This site on LolD, the ATP-binding protein of the bacterial lipoprotein-releasing system, asked a binder to cover exposed aromatic side chains while accommodating the charged and polar groups among them. The binder here was a helical minibinder of 88 residues. All structures and binding changes came from computation, and none was measured.

Target sequence: MWERRGGHVDVTEPGRAPSSAGAADFLARFDGDLEAAIAALRAAAGTGTPATTAPIPTPRRPARPRSGRALIDVTDLRKTYTVGRQKIQALDGVSLTIDEGEFVALVGASGSGKSTLLQLIGGLDKPSAGRIVVDGADIGRMRDAKLSTFRNSTIGFVFQFFYLQPFLQLVTNTEVPGMFAGTKRGPRREHALSLIDEVGLTERAKHRPREMSGGQMQRAAIARALLNRPKLLLADEPTGNLDSVTGATIMDLFEQIRDESGTTVVMVTHDEEMAARADRTIRLRDGLIVPQEVPA

Starting binder: MNKFAIEIIEMLVELAKDPKTVKKYGHHFYDIFMYLMIVEGNGNDPKMRIEREIQKKLFLKAIKEAEKGDEKMKKLAEVMKKYLESKQ

The predicted pose of the binder on its target:
């Protein structure tokens, strides 16, 4: 006896994937041919069949088809900070594009300019020279009030330190950006609960931060960053305060956000393993984009 | 958490219930919130110095705009100034 919706698949069959999401994903690799998928699973089990004992290659998750539309277009971007009486040249002529729906990692050592680049893309500061266009707007030329409105509506930020307000429940913490955008309470709370569910925290909606792990708090911070439905999610060392196993689950969540909502994700990290999870990496050194492999 | 930071966030949440206030000041409330998130989360971590200075500029601008507002906004500005004093 084995029946499923739209077919006759029996969920009691041993060796079947327990999760319907995982099973659907696996079946998609075989164009929905259940018998081919089962045969591939049995071959992957290494039952001593010589030609079929090799592990099934894990297919790369297909990147979303590129629309060809750049969300971020940076031209000869330069940034100098004055701290006290010192000048720090954080970016020295960076040019790049990032398309809608990409997950991009900015990598480099401390002082490479990667966080500065993220901050400029996020409209947290203005460039010293060059041009930066985000979602069709030249954000380097925006007046401060317009730039603040742009940040609130278009950009979600995730930082290395995941903190929530300790006196607020998770659902209320998640709602905060919507309160400042003027979203009505009913729809705002409904959306916050939906995001909490999407990040796997449904049972924690009424909990406070002290009742949550670091990984749960970071998932909550990601949900909050998504509340205003930003086109761009910017993450600065988002796993830097997490162990490697928990950090990998945060990367899974960024991939899910890109795949399900088409949100563009830009992550700054020094962790090469986490960076490899992105669609592509852009490496910085001394305020410049450099090749992945260094001869220079 | 700094007691003035808690008070500021409570004031922002209450002020955000008024649609007229949100329409005029909501983007400043967001900048205030972001600064508190950064400073209270990482304290004086040297790695975050530049981020703190950038966000502090936005926070200071929000103080100046709040000082021009009604009594509730002026009170917010006063608590924000106390917060900065508490951080040196």

The binder's first helix lay along target Gln165, Phe167, Met179 and Phe180. Its second covered target Phe157, Phe159, Tyr163 and Phe180 and met Ser148 and Arg151, while its third reached target Tyr81, Gln119 and Asp144. Each variant was built on the current lead, initially this design.

A16E with E51K was predicted to hurt binding. Binder Ala16 had rested against target Met179 and Phe180, whereas Glu16 gave up Phe180 and formed salt bridges to Arg185 and Arg188. Binder Lys51 kept target Gln119 and paired with Asp236. The pose shifted and binder Ile54 left target Tyr81, so the new charge pairs may not have repaid the lost packing.

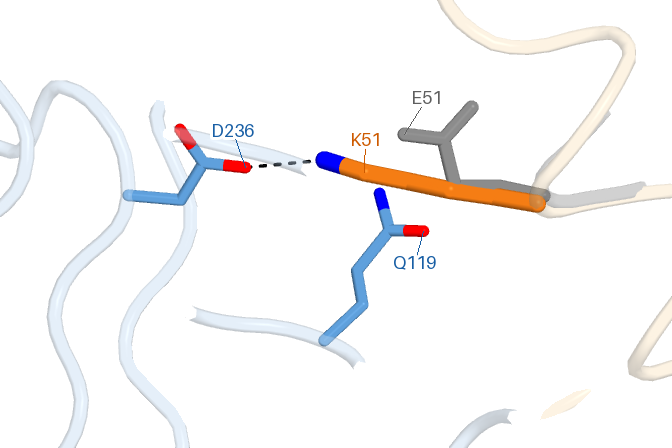
E51K near target Gln119 and Asp236, with the old binder overlaid on the new pose, the old side chain gray, the new one orange and target residues blue. Dashes in these pictures mark polar contacts in a single prediction; only those that persist from model to model count as bonds in the text.

Once V22Y was made, the modelled grip was far looser than the current lead's. Binder Val22 had only grazed target residues 179 to 182. Tyrosine pressed against that stretch and hydrogen-bonded to the backbone of Phe180 and Ala181, but the binder moved and its Ala16 lost target Met179 and Phe180. The ring probably acted as a wedge.

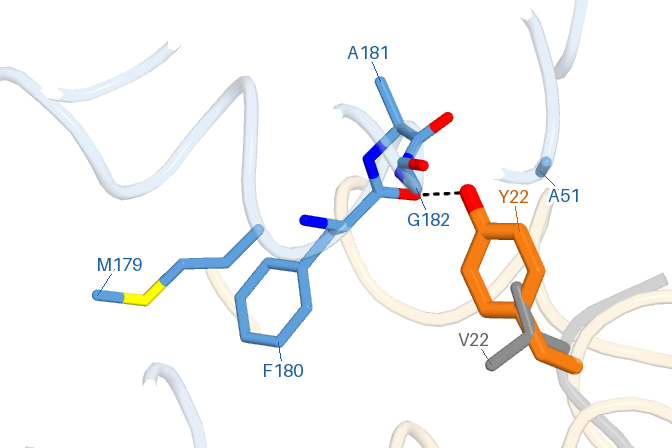
V22Y near target Met179, Phe180, Ala181 and Gly182, with the old binder overlaid on the new pose.

For D31T with Q55F, expected binding was weaker than the current lead's. Binder Asp31 had hydrogen-bonded to target Ser148 and formed a salt bridge with Arg151, while neutral threonine managed only a hydrogen bond to Arg151. Binder Phe55 made fuller contact with target Leu124 than glutamine had, apparently without compensating.

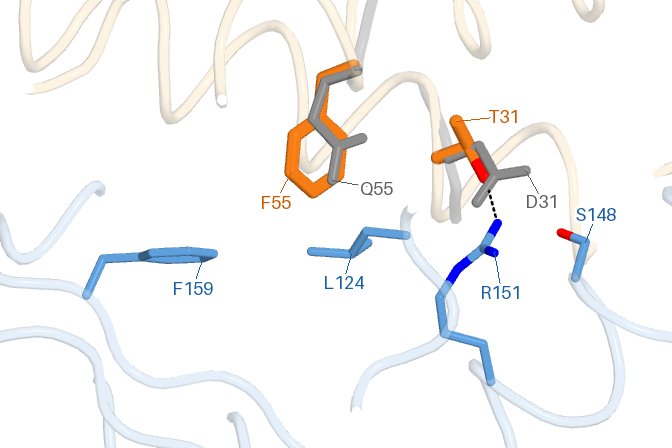
D31T and Q55F with target Leu124, Ser148, Arg151 and Phe159.

I9M made the binder a far better predicted partner and was carried forward in the current lead. Binder Ile9 had contacted target Gln165, and methionine reached Phe167 and Phe180 as well. Binder Leu36 also settled against target Tyr163. A longer, flexible, unbranched side chain plausibly fitted between the aromatic rings more easily.

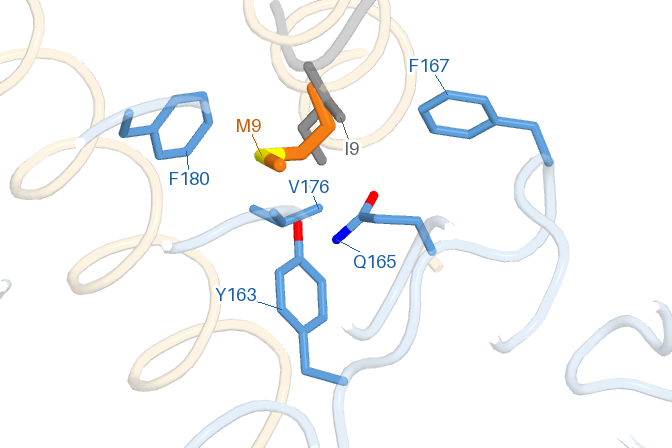
I9M among target Tyr163, Gln165, Phe167, Val176 and Phe180.

After M34W, the computed hold was far looser than the current lead's. Binder Met34 and its replacement both lay against target Phe157 and Phe159, so the contacts did not explain the drop. The rigid indole may simply have fitted less comfortably.

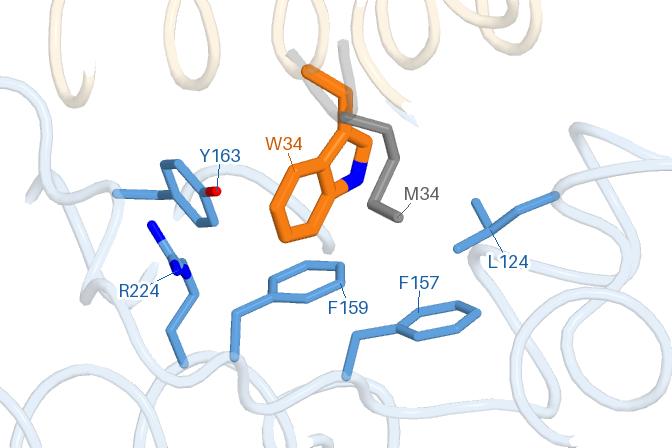
M34W with target Phe157, Phe159 and their neighbours.

The sequence containing E10P and D31Y bound far more loosely in the model. Binder positions 9 and 10 both lost target Phe167, consistent with proline disturbing the helix. Binder Tyr31 lay against target Ser148 and Arg151 and hydrogen-bonded to the Asp144 backbone, but the salt bridge was gone. Despite gains elsewhere, binder Tyr30 also lost target Phe180. Either change could have been responsible.

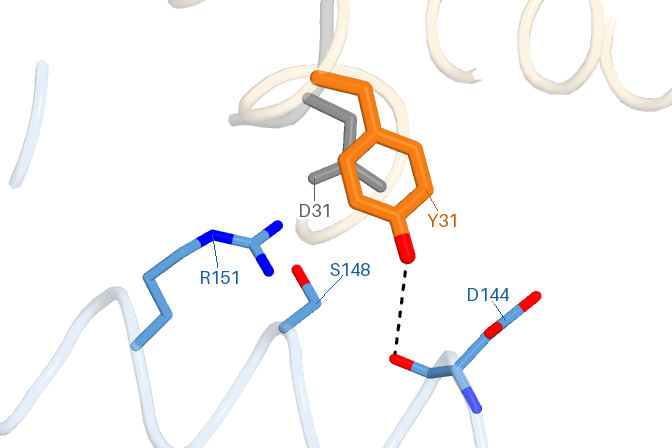
D31Y beside target Asp144, Ser148 and Arg151.

G41L with N42Y was predicted to hurt binding badly. Binder Gly41 and Asn42 had both just brushed target Phe161. Leucine now met target Tyr163 and tyrosine engaged Phe161, gains that left the result unexplained. Crowding where glycine had been was one possibility, though neither change was tested alone.

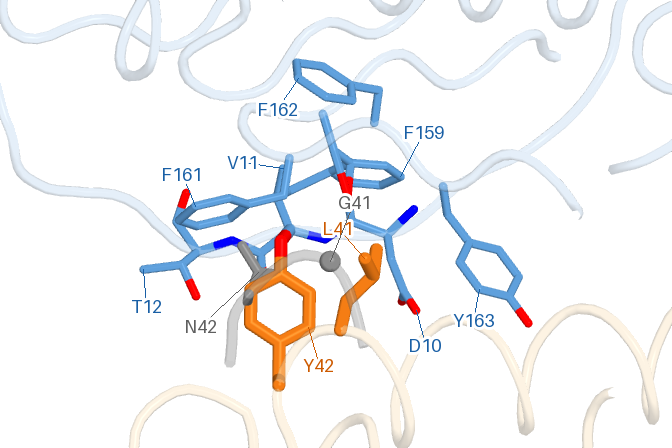
G41L and N42Y near target Phe159, Phe161, Phe162 and Tyr163.

With I6W and D31Q in place, the modelled grip was looser than the current lead's. At binder position 6, tryptophan kept target Pro166 but exchanged Phe167 for Leu164. Binder Gln31 lost aspartate's bonds to target Ser148 and Arg151. New backbone hydrogen bonds appeared elsewhere, but binder Met9 and Leu36 left target Phe167 and Tyr163, respectively, suggesting costs in both packing and charge pairing.

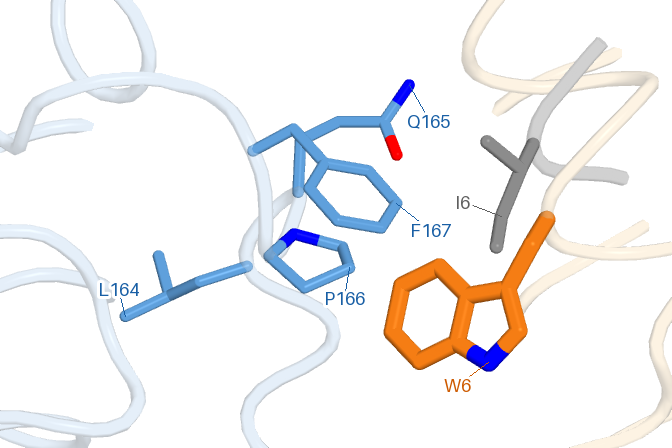
I6W along target Leu164, Gln165, Pro166 and Phe167.

For E40H, expected binding was on par with the current lead's, and the change was not kept. Binder Glu40 and His40 both leaned on target Tyr163, which suggested that this contact did not need a negative charge.

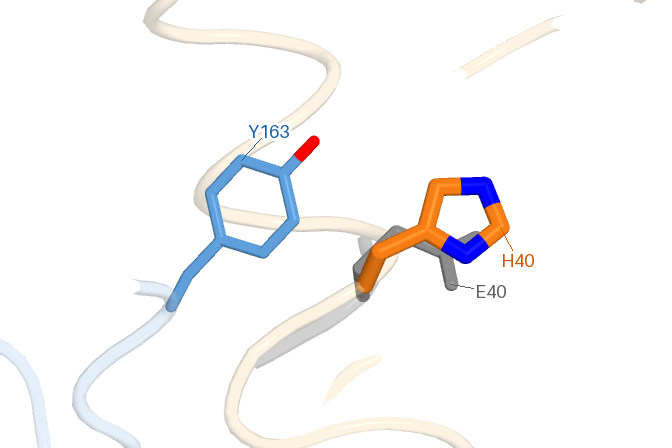
E40H beside target Tyr163.

A16S with E40F made the binder a worse predicted partner. Binder Ser16 still met target Met179 and Phe180, placing a hydroxyl in greasy surroundings. Binder Phe40 stayed on target Tyr163 and added a backbone hydrogen bond to it. However, binder Met9, Leu36 and Glu51 lost target Phe167, Tyr163 and Gln119, respectively, so the cost may have been indirect.

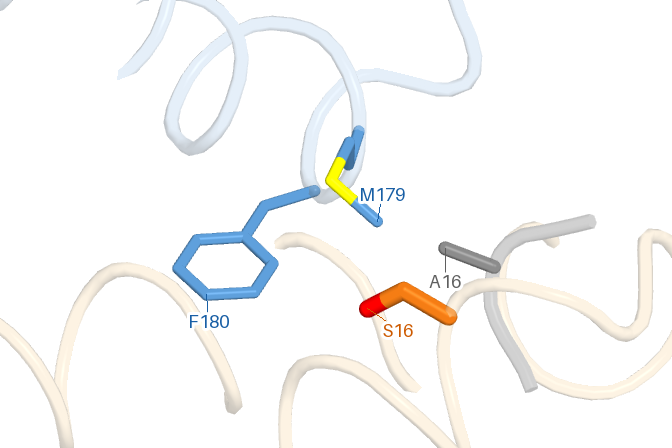
A16S beside target Met179 and Phe180.

After F33P and E40M, the computed hold was far looser than the current lead's. Binder Phe33 had sat among target Val176, Phe180 and Arg224, and binder Glu40 against Tyr163. The new complex could not be modelled reliably, leaving no contacts to compare. Trading an aromatic ring for a mid-helix proline was the likelier cause on chemical grounds.

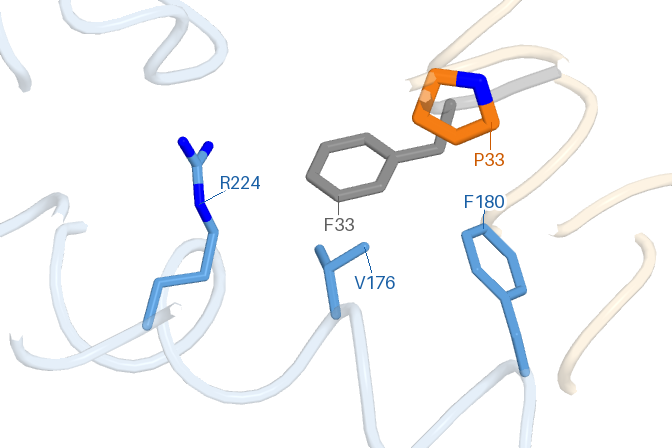
F33P with target Val176, Phe180 and Arg224.

The sequence containing E10F and L12F was predicted to bind far more loosely. Binder positions 10 and 12 kept their respective target partners, Phe167 and Phe180, but the pose moved. Binder Ala16 lost target Phe180, and binder Gln55 came away from target Leu124. The added bulk may have pushed the helices out of position.

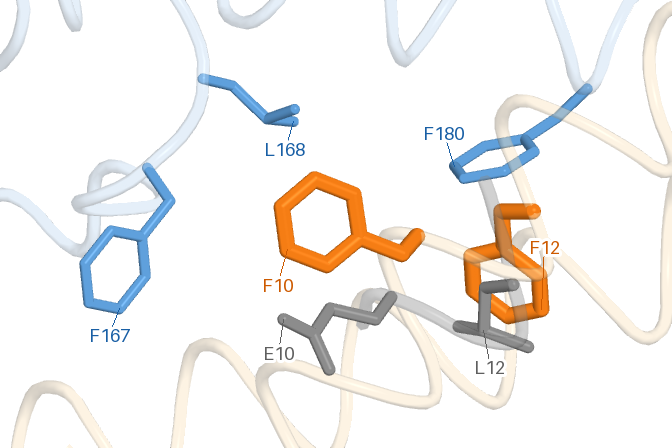
E10F and L12F near target Phe167, Leu168 and Phe180.

F33A with L36V looked very damaging to modelled binding. Binder Ala33 retained target Phe180 but no longer reached Val176 or Arg224, and binder Val36 fell short of target Tyr163. Binder Gln55 also lost its packing against target Leu124. Shortening both side chains probably left the middle of the interface underfilled.

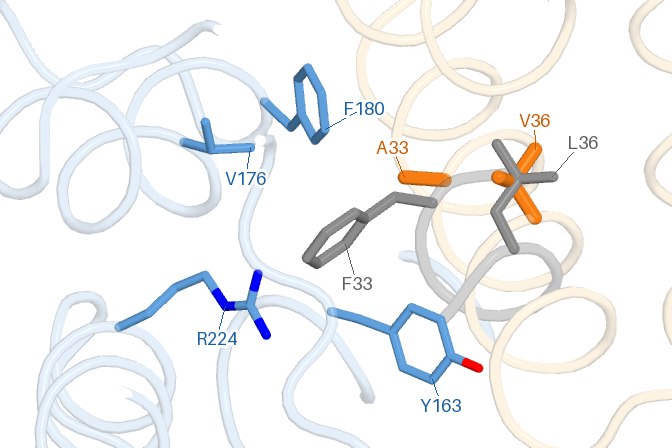
F33A and L36V with target Tyr163, Val176, Phe180 and Arg224.

Once Q55L was made, the predicted grip was about as tight as that of the current lead, which stayed in place. Binder Gln55 had rested on target Leu124 and hydrogen-bonded to its backbone, whereas leucine hardly reached it. Those interactions apparently added little net benefit.

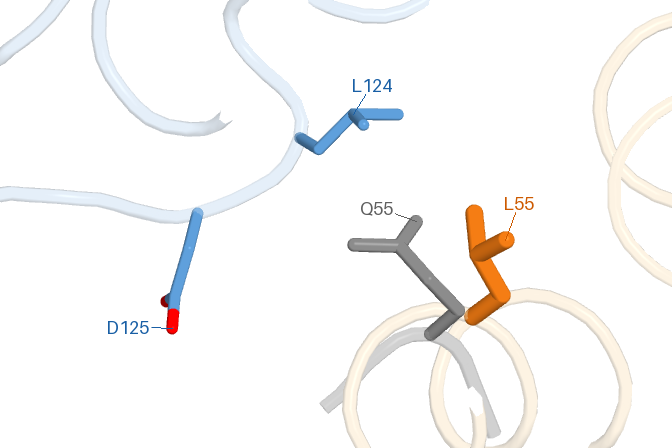
Q55L near target Leu124 and Asp125.

For E10K with N42Y, expected binding was stronger than the current lead's, and both changes were carried forward. Binder Lys10 lay against target Phe167, as glutamate had. Where binder Asn42 had only skimmed target Phe161, tyrosine spread across Phe159, Gln160 and Phe161 and hydrogen-bonded to the Gln160 backbone. This was broader contact than it had made alongside G41L, perhaps because glycine left it room, but the charge reversal at position 10 could also have contributed.

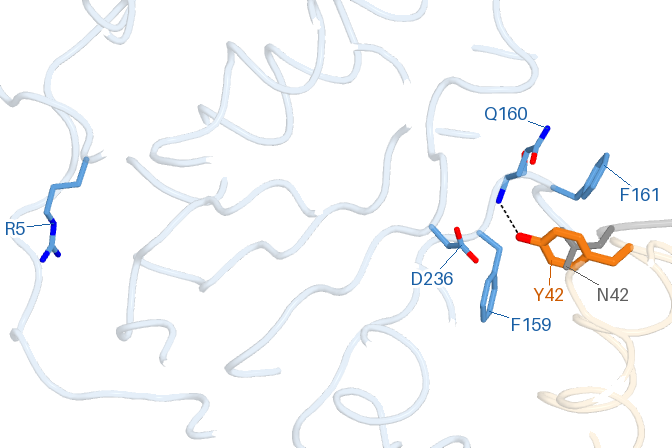
N42Y with target Phe159, Gln160, Phe161 and Asp236.

M9F with F33Y made predicted binding far worse. Binder Phe9 added target Leu168 and Val176 to methionine's contacts, while binder Tyr33 hydrogen-bonded to target Arg224 but left Tyr163. Binder Ile6, Tyr30 and Leu36 lost target Pro166, Phe180 and Tyr163, respectively. The enlarged residues, both touching target Val176, may have crowded the same space.

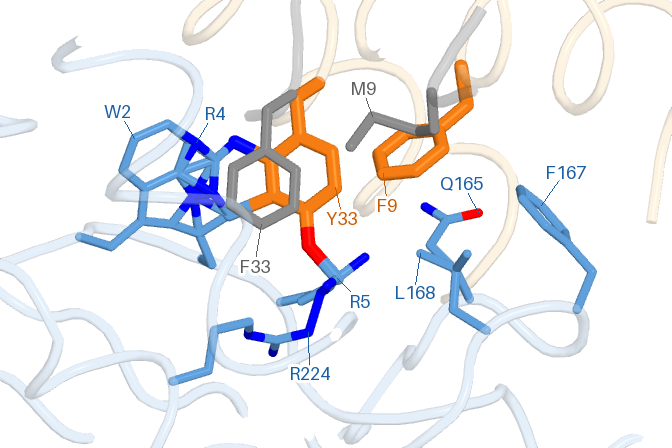
M9F and F33Y near target Gln165, Phe167, Leu168 and Arg224.

After G26L and L36Y, the modelled hold was far looser than the current lead's. Binder Leu26 pressed on target Phe180, which glycine had scarcely touched, and binder Tyr36 lost target Tyr163 without finding another steady partner. The pose shifted, bringing binder His27 onto target Asn152 and Phe180 while binder Phe29 left Phe180 and binder Tyr30 left Arg151. Extra bulk again seemed to displace existing contacts.

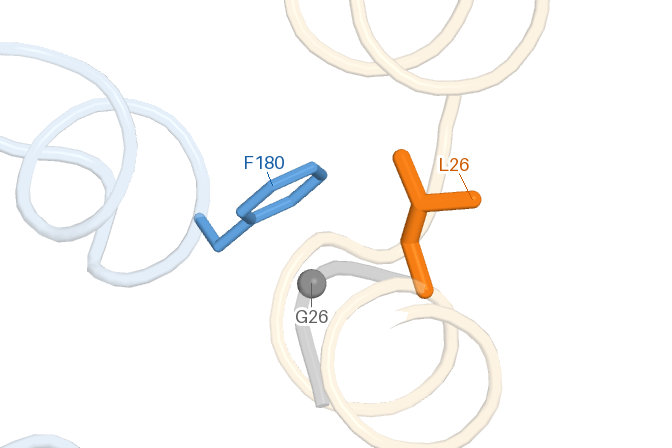
G26L beside target Phe180.

The best design overall carried I9M, E10K and N42Y. It was predicted to bind far better than the start, with a confidently modelled interface.

Final binder: MNKFAIEIMKMLVELAKDPKTVKKYGHHFYDIFMYLMIVEGYGNDPKMRIEREIQKKLFLKAIKEAEKGDEKMKKLAEVMKKYLESKQ

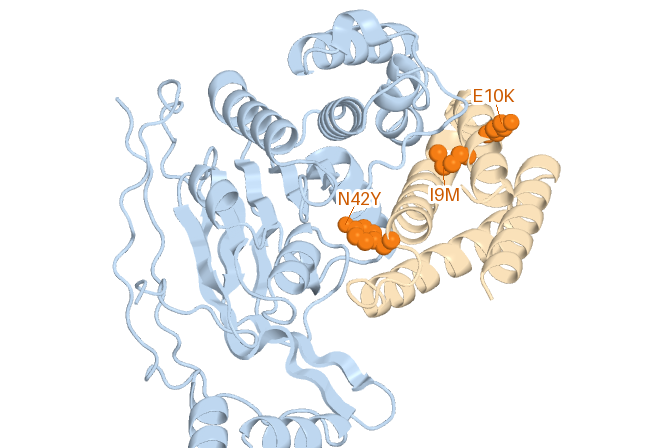
The final complex, with the target pale blue, the binder pale orange and the I9M, E10K and N42Y side chains as orange spheres.

For this target, the predictions favored closely fitted hydrophobic coverage. The clearest gain was flexible methionine at binder position 9, against target Gln165 and Phe167. Around target Phe180, the favored binder kept Leu12, small Ala16, and aromatic Phe29, Tyr30 and Phe33, while its Met34 and Leu36 covered target Phe157, Phe159 and Tyr163. Binder Tyr42, beside Gly41 and facing target residues 159 to 161, was favored together with Lys10. Aspartate seemed best at binder position 31, opposite target Ser148 and Arg151, although it was never replaced alone. Binder positions 40 and 55 tolerated histidine and leucine, respectively.

The predictions went against large rings at binder positions 22 and 34, and against paired changes that put proline in a helix, replaced Gly26 or Gly41 with leucine, or resized Phe33 or Leu36. New contacts were generally a poor trade when they displaced existing packing against target Tyr163, Phe167 or Phe180.